Q: The target is a bacterial DUF4258 domain-containing protein: MRDKVRNRQYVKTLHAEEEMSDDELTIFDVERGILTGEIVERQKDAQTGEWKYLVRGHTVTGDDIAVVGNIGLTGKLVIITVYRL

The starting binder is an antibody Fv: VH: QVQLVESGGGVVRPGRSLRLSCAASGFTLSSYNMNWVRQAPGKGLEWVAYIKKRRNKKYYRDSVKGRFTISRDDSKNTLYLQMNSLRTEDTAVYYCAREMLIDPRSFFPLHALDVWGLGTTVTVSS VL: DIVMTQSPLSLSVTPGEPASISCRSSQSLLDIYAALWLDWYLQKPGHSPQLLIYLLSNRASGVPDRFSGSGSGTEYTLKISRVEAEDVGVYYCMQAYYKPYTFGQGTKLEIK

Backbone model:
Amino acid sequence: MRDKVRNRQYVKTLHAEEEMSDDELTIFDVERGILTGEIVERQKDAQTGEWKYLVRGHTVTGDDIAVVGNIGLTGKLVIITVYRL
Amino acid sequence: QVQLVESGGGVVRPGRSLRLSCAASGFTLSSYNMNWVRQAPGKGLEWVAYIKKRRNKKYYRDSVKGRFTISRDDSKNTLYLQMNSLRTEDTAVYYCAREMLIDPRSFFPLHALDVWGLGTTVTVSS
Amino acid sequence: DIVMTQSPLSLSVTPGEPASISCRSSQSLLDIYAALWLDWYLQKPGHSPQLLIYLLSNRASGVPDRFSGSGSGTEYTLKISRVEAEDVGVYYCMQAYYKPYTFGQGTKLEIK
């Protein structure tokens, strides 16, 4: 996940963008959260068989956030949703 | 034991104002995202407004933006909808509704409306 | 705005028989996770709406297991395996993927 962020090989869902607006998070907060964060949980999607990961990290100002993502079929990181903790 | 009770509905002429109240019991209102949803007579459900838990970030459907204001008073555990410049198309039963919360370790944020009030009727007519 | 379209708008079901209600979203370009934030509500006659299904397929507390939700992409379905008299009312889907949150127009279920 960190390498995908560093290389800008990621996309955000519309839901992730909506949650970012809701919690007043910028893309820099999300990137920081992934770069400073740890995978704290994972789930396998029963329909796709792909793993989804919950990452907990910190915003640019140090607040706790959660980022939910997977590695999509293109090899890019898909940021499914994000929210403040 | 968890309950939402709306009040403040009534019959008013177009251009007038009303303030709806939604009293919460059995939970702390500011810990939940809160919504107003309305239902015109014989019609379906229509989302109206949203206020973010612990923060004052607010959202409105376009047709009410600038006229309606959602707010809460944490000391009274009460949600409000201030409705100004009322129009006949605002005639509806108004529900307040609470969004679900899940454990902070949950995987996804929830926006499903798990607790609904009884509704209060607003009629805007000449 | 995401438009939610329900079909049928009305159905009449013999008690004990299955029922199926469809909901379609206007966002055909939604990512594979758009369907996760789809909820179903029942409004019984004279009552406030009540939550049935959240996050596409999870039953809310106290909802009988004869209710199930599924779907993918832009197509979603609520199924009732055996309709009972208490299931009468209007069913609404709602997307909570993107604001404004939007409901389908409702499906009235009646008993024959």
């Amino acid at each position: 996940m960190r390498d995908k962020v560093r290389n800008r090989q990621y996309v955000k869902t519309l839901h992730a963008e909506e949650e970012m607006s809701d919690d007043e998070l910028t893309i820099f907060d999300v990137e920081r959260g992934i770069l400073t964060g740890e995978i704290v949980e994972r789930q396998k999607d029963a329909q796709t068989g792909e793993w989804k990961y919950l990452v907990r990290g910190h915003t640019v100002t140090g607040d706790d956030i959660a980022v939910v993502g997977n590695i999509g079929l293109t090899g890019k990181l898909v940021i499914i949703t994000v929210y403040r903790l | 034991q968890v309950q939402l009770v709306e009040s403040g509905g009534g019959v008013v002429r177009p251009g007038r104002s009303l303030r709806l109240s939604c009293a919460a019991s059995g939970f702390t209102l500011s810990s939940y995202n809160m919504n107003w949803v309305r239902q015109a007579p014989g019609k379906g459900l229509e989302w109206v407004a949203y206020i973010k838990k612990r923060r004052n970030k607010k959202y409105y459907r376009d047709s009410v933006k600038g006229r309606f204001t959602i707010s809460r008073d944490d000391s009274k555990n009460t949600l409000y909808l201030q409705m100004n410049s009322l129009r006949t198309e605002d005639t509806a039963v108004y529900y307040c509704a609470r969004e679900m919360l899940i454990d902070p370790r949950s995987f996804f944020p929830l926006h499903a409306l798990d607790v609904w009030g009884l509704g209060t009727t607003v009629t805007v007519s000449s | 705005d995401i438009v939610m379209t329900q079909s049928p708008l009305s159905l009449s079901v013999t008690p004990g028989e299955p029922a199926s209600i469809s909901c379609r979203s206007s966002q055909s370009l939604l990512d594979i996770y758009a369907a996760l934030w789809l909820d179903w509500y029942l409004q019984k006659p004279g009552h406030s709406p009540q939550l049935l299904i959240y996050l596409l397929s999870n039953r809310a507390s106290g909802v009988p297991d004869r209710f199930s939700g599924s779907g993918s992409g832009t197509e979603y379905t609520l199924k009732i395996s055996r309709v009972e008299a208490e299931d009468v009312g209007v069913y609404y889907c709602m997307q909570a993927y993107y604001k404004p949150y939007t409901f389908g127009q409702g499906t009235k279920l009646e008993i024959k």

Where do they meet?

A: The site spans a helical stretch from Leu14 to Asp23 and a strand surface including Lys52, Val68 and Tyr83. Target residues have no prefix, while H: and L: mark the binder's heavy and light chains, each numbered sequentially. Every structure and binding effect here is computed, not measured. Each round is compared with the reference, the best design so far.

Q: Will the target be bound less tightly with arginine in place of L:Lys99?

A: No, about equally tightly, by prediction. Arginine keeps the salt bridge to Asp22 and adds a salt bridge and a backbone hydrogen bond to Glu18. Heavy-chain contacts lost elsewhere may offset this.

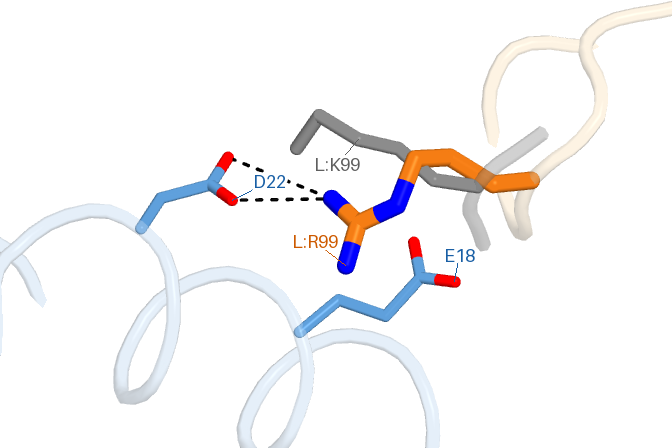
Arginine (orange) replaces L:Lys99 (gray) near the target's Glu18 and Asp22 (blue). The close-ups each come from a single predicted structure, whose polar contacts are dashed; only those that persist from model to model count as bonds in the text.

Q: Tell me if tyrosine in place of H:Lys52 compromises binding.

A: Yes, predicted binding is compromised. Lysine forms salt bridges with Asp22 and Asp23, which a neutral ring cannot do. The variant can't be placed reliably, so that explanation is an inference.

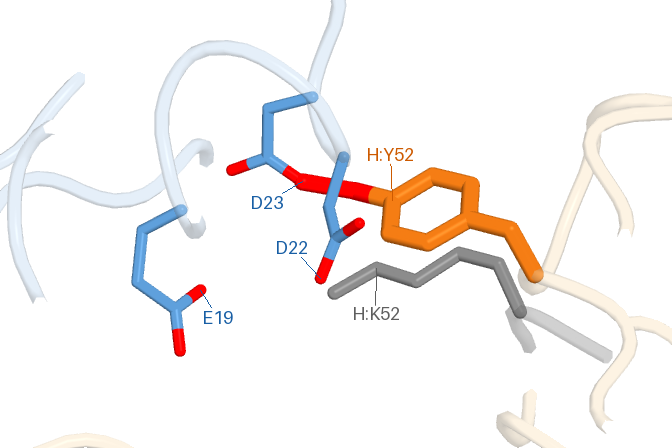
Tyrosine replaces H:Lys52 near Glu19, Asp22 and Asp23.

Q: Does the binder bind better with threonine in place of L:Tyr97?

A: No, it is predicted to bind about the same. Tyrosine lies against Leu14 and His15 and hydrogen-bonds to their backbone. Threonine makes only a backbone hydrogen bond to His15, so the ring seems dispensable here.

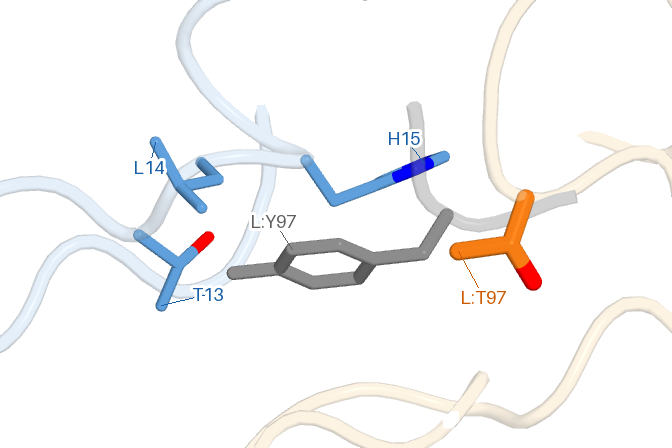
Threonine replaces L:Tyr97 near Thr13, Leu14 and His15.

Q: Will the target be held less tightly with histidine in place of L:Trp37?

A: No, about as tightly in the model. Tryptophan covers His15 and Thr81, whereas histidine only grazes His15. A new salt bridge between H:Arg105 and Glu41 may compensate.

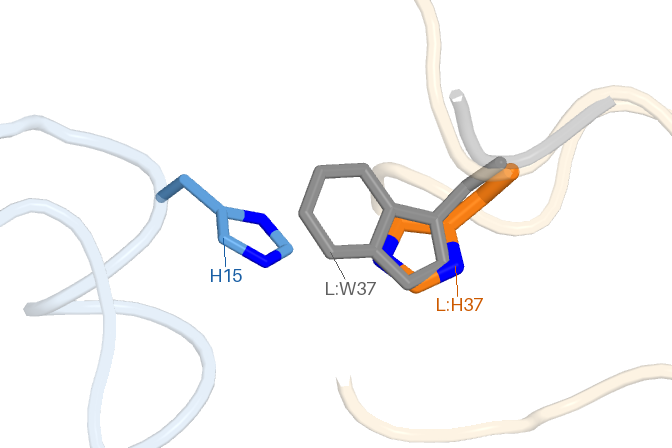
Histidine replaces L:Trp37 near His15, with the old binder overlaid on the new pose.

Q: Tell me if asparagine in place of L:Tyr33 compromises binding.

A: No, computed binding is intact. Tyrosine's hydrogen bond to Asn70 goes, and the shorter asparagine hardly reaches Ile80, where the ring rests. Neither contact appears essential.

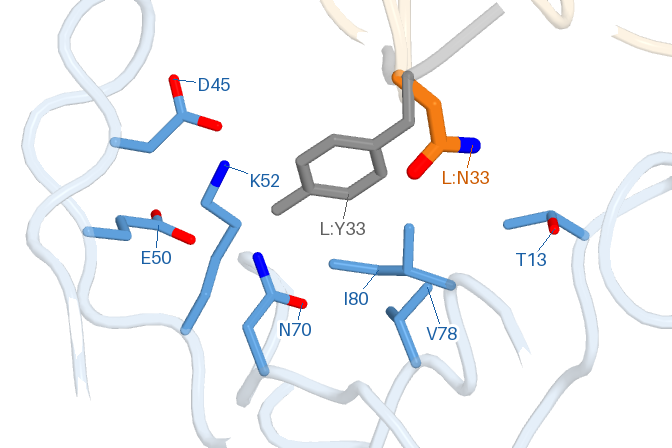
Asparagine replaces L:Tyr33, with Asn70, Val78 and Ile80 among the residues shown.

Q: Is binding better with leucine in place of L:Trp37?

A: No, the prediction is about the same. Leucine keeps the contact with His15 but loses Thr81. Elsewhere H:Phe108 leaves Lys52 and Val68 while H:Lys57 meets Glu24, suggesting that the interface adjusts.

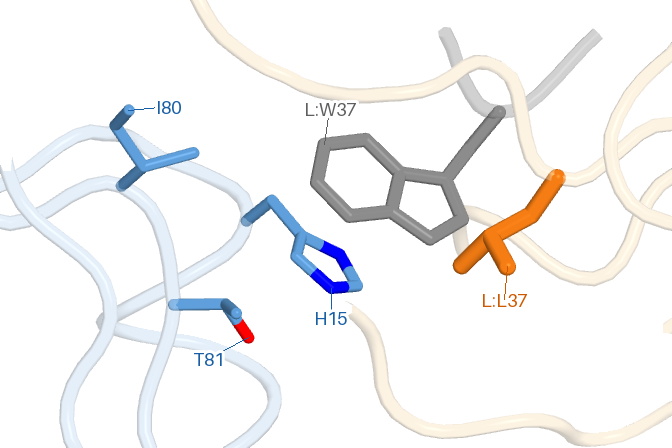
Leucine replaces L:Trp37 near His15, Ile80 and Thr81.

Q: Will the target be bound less tightly with tryptophan in place of L:Tyr97?

A: No, similar affinity is expected. The larger ring still sits against Leu14 and His15, without tyrosine's hydrogen bonds. Together with the threonine result, this suggests a tolerant position.

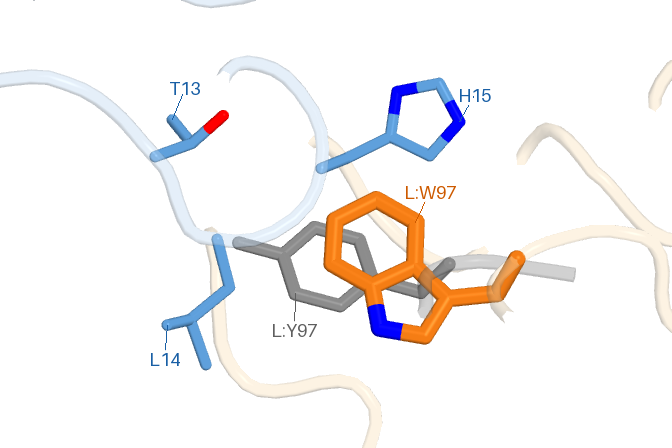
Tryptophan replaces L:Tyr97 near Thr13, Leu14 and His15.

Q: Tell me if arginine in place of H:Lys57 compromises binding.

A: No, modelled binding holds steady. Lysine only brushes Ser21, Asp22 and Glu24, while arginine hydrogen-bonds to Ser21. Such bonds may gain little over bonds to water. The starting design remains the reference.

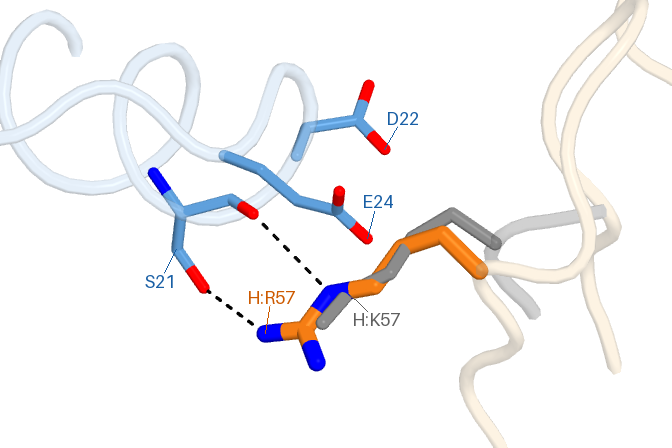
Arginine replaces H:Lys57 near Ser21, Asp22 and Glu24.

Q: Does the binder bind better with tyrosine in place of H:Phe108?

A: Yes, better, by prediction. In CDR-H3, phenylalanine rests against Lys52, Val68 and Thr81. Tyrosine keeps the Thr81 contact and hydrogen-bonds to Lys52, so its hydroxyl probably suits this partly polar surface. The edit enters the reference.

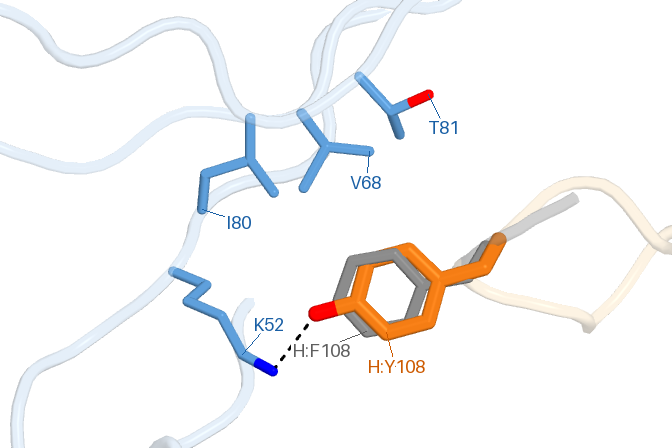
Tyrosine replaces H:Phe108 near Lys52, Val68, Ile80 and Thr81.

Q: Will the target be bound less tightly with lysine in place of H:Tyr59?

A: No, more tightly in the model. This CDR-H2 tyrosine hydrogen-bonds to Ser21 and the Asp22 backbone. Lysine still bonds to Ser21 and adds salt bridges to Glu18 and Asp22, so matching the helix's negative charge is the likely benefit. The edit is carried forward.

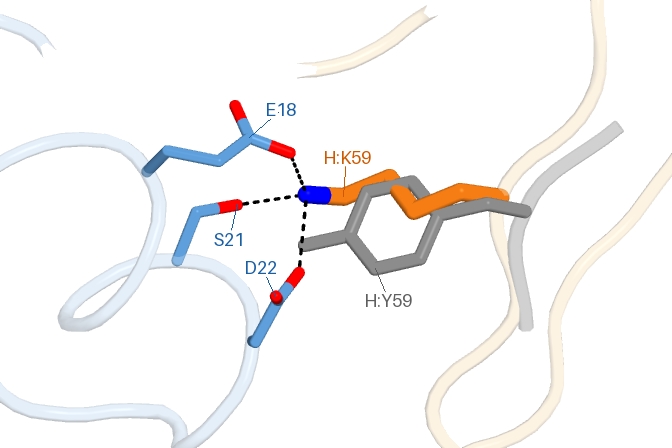
Lysine replaces H:Tyr59 near Glu18, Ser21 and Asp22.

Q: Tell me if arginine in place of H:Pro104 compromises binding.

A: It doesn't; it strengthens predicted binding, and the reference takes the edit. Proline has no stable target contact at this stage, while arginine makes a backbone hydrogen bond to Arg56, and H:Ser106 regains one to Tyr83. Removing proline's constraint may help CDR-H3 settle, though the starting design has both bonds too, and some other contacts are lost.

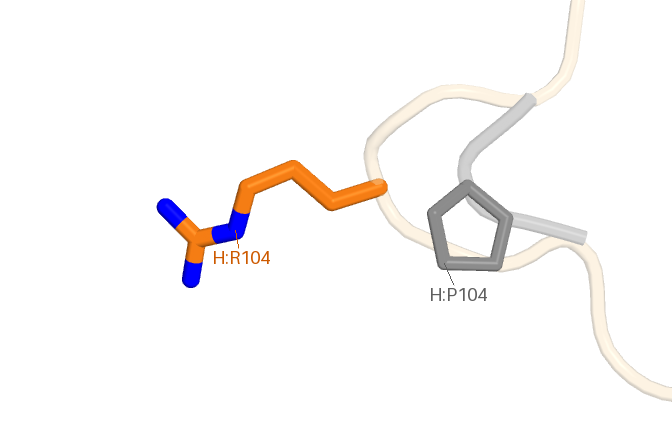
Arginine replaces H:Pro104, with the old binder overlaid on the new pose.

Q: Is binding better with threonine in place of H:Arg55?

A: No, it is predicted to be worse. Arginine forms a salt bridge with Glu24 and lies against Arg84, while threonine scarcely reaches Asp22 or Glu24. Arginine's contacts apparently outweigh any repulsion from Arg84.

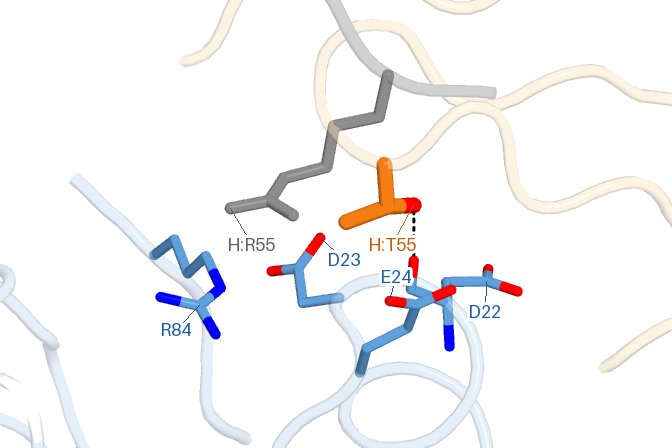
Threonine replaces H:Arg55 near Asp22, Asp23, Glu24 and Arg84.

Q: Will the target be bound less tightly with arginine in place of H:Lys59?

A: Yes, less tightly, as computed. The salt bridges to Glu18 and Asp22 survive, but the Ser21 hydrogen bond goes, as do light-chain contacts with Leu14 and Glu18. The bulkier charged group may fit less well.

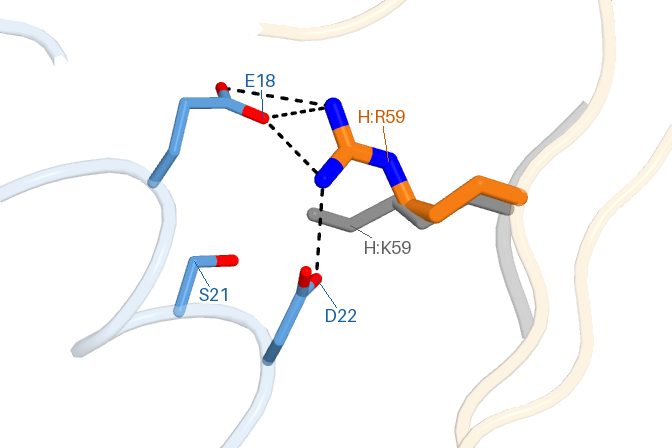
Arginine replaces H:Lys59 near Glu18, Ser21 and Asp22.

Q: Tell me if isoleucine in place of L:Tyr98 compromises binding.

A: No, predicted binding is about unchanged. Tyrosine touches Leu14 and Glu18, isoleucine only Leu14, so a nonpolar contact may suffice. The reference keeps tyrosine.

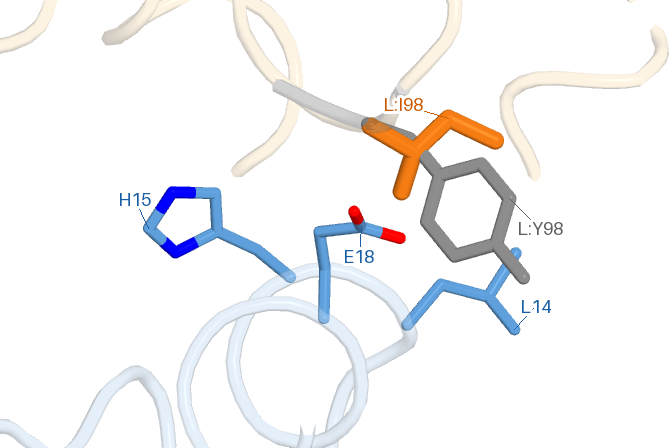
Isoleucine replaces L:Tyr98 near Leu14, His15 and Glu18.

Q: Does the binder bind better with threonine in place of H:Ile102?

A: Yes, better in the model, and the edit is kept. Both isoleucine and the smaller, more polar threonine rest against Tyr83. L:Lys99 gains a backbone hydrogen bond to Glu18 and H:Phe107 loses touch with Tyr53, but the contacts don't clearly explain the gain.

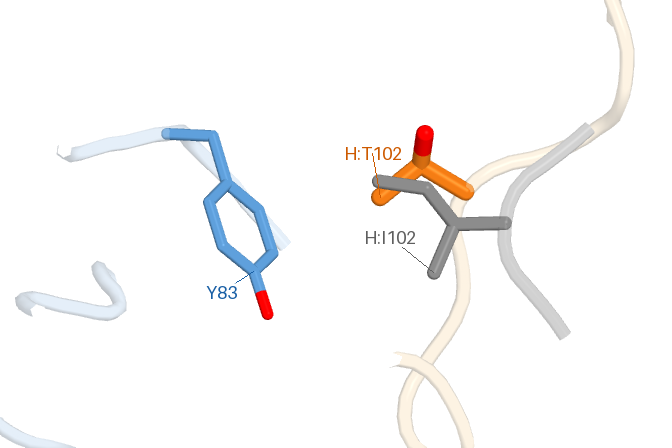
Threonine replaces H:Ile102 beside Tyr83.

Q: On this reference, will the target be bound less tightly with leucine in place of L:Trp37?

A: Yes, far less tightly, by prediction. Leucine again keeps His15 and loses Thr81. This time, though, H:Arg104 loses a salt bridge it has with Asp64, and H:Phe107 its backbone hydrogen bond to Tyr83. Since the starting design tolerates the same edit, the revised CDR-H3 may depend more on tryptophan's support.

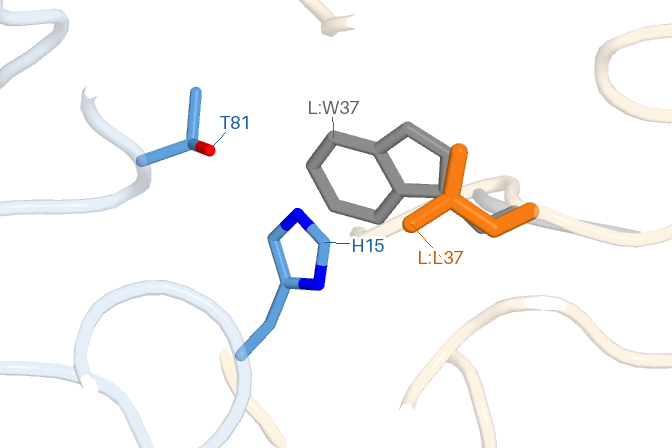
Leucine replaces L:Trp37 near His15 and Thr81.

Q: Tell me if proline in place of H:Phe107 compromises binding.

A: Yes, predicted binding is severely compromised. Phenylalanine nestles among Glu41, Arg42, Gln43, Lys52, Leu54 and Val68, with a backbone hydrogen bond to Tyr83. Proline only skims the strands, probably because it lacks both the aromatic ring and a backbone NH.

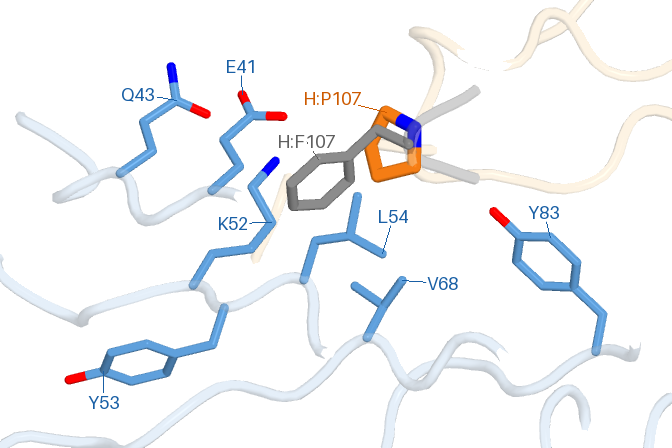
Proline replaces H:Phe107 near Glu41, Gln43, Lys52, Leu54, Val68 and Tyr83.

Q: Which design is best overall?

A: The one carrying H:Lys59, H:Thr102, H:Arg104 and H:Tyr108, predicted to bind far better than the start: VH: QVQLVESGGGVVRPGRSLRLSCAASGFTLSSYNMNWVRQAPGKGLEWVAYIKKRRNKKKYRDSVKGRFTISRDDSKNTLYLQMNSLRTEDTAVYYCAREMLTDRRSFYPLHALDVWGLGTTVTVSS VL: DIVMTQSPLSLSVTPGEPASISCRSSQSLLDIYAALWLDWYLQKPGHSPQLLIYLLSNRASGVPDRFSGSGSGTEYTLKISRVEAEDVGVYYCMQAYYKPYTFGQGTKLEIK

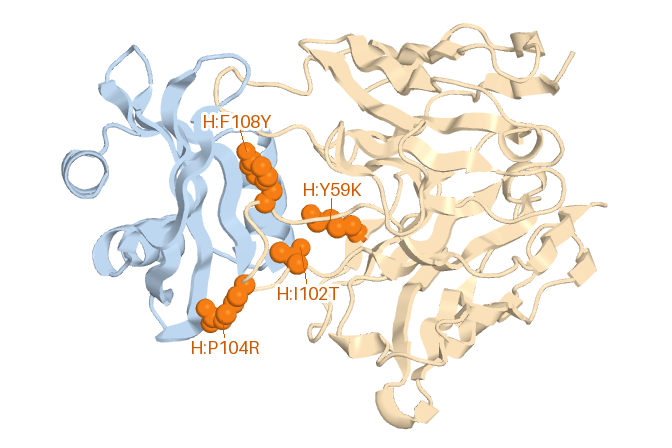
The whole complex shows the target in pale blue, the binder in pale orange and the changed side chains as orange spheres.

Q: What does this target want from a binder?

A: The predictions favor positive CDR-H2 side chains along the acidic stretch: H:Lys52 at Asp23, H:Arg55 at Glu24, and H:Lys59 at Glu18 and Asp22. On the strands they favor the aromatic ring of H:Phe107, a hydroxyl on H:Tyr108 for Lys52, H:Arg104 near Asp64, and the small, polar H:Thr102 by Tyr83. With those in place, the large ring of L:Trp37 is strongly preferred over leucine. L:Tyr33, L:Tyr97, L:Tyr98, L:Lys99 and H:Lys57 tolerate the edits tried.

The predictions argue against removing the charge of H:Lys52 or H:Arg55, enlarging H:Lys59 to arginine, or putting proline in place of H:Phe107. They also caution that an edit tolerated in one design can be costly once the rest of the interface changes.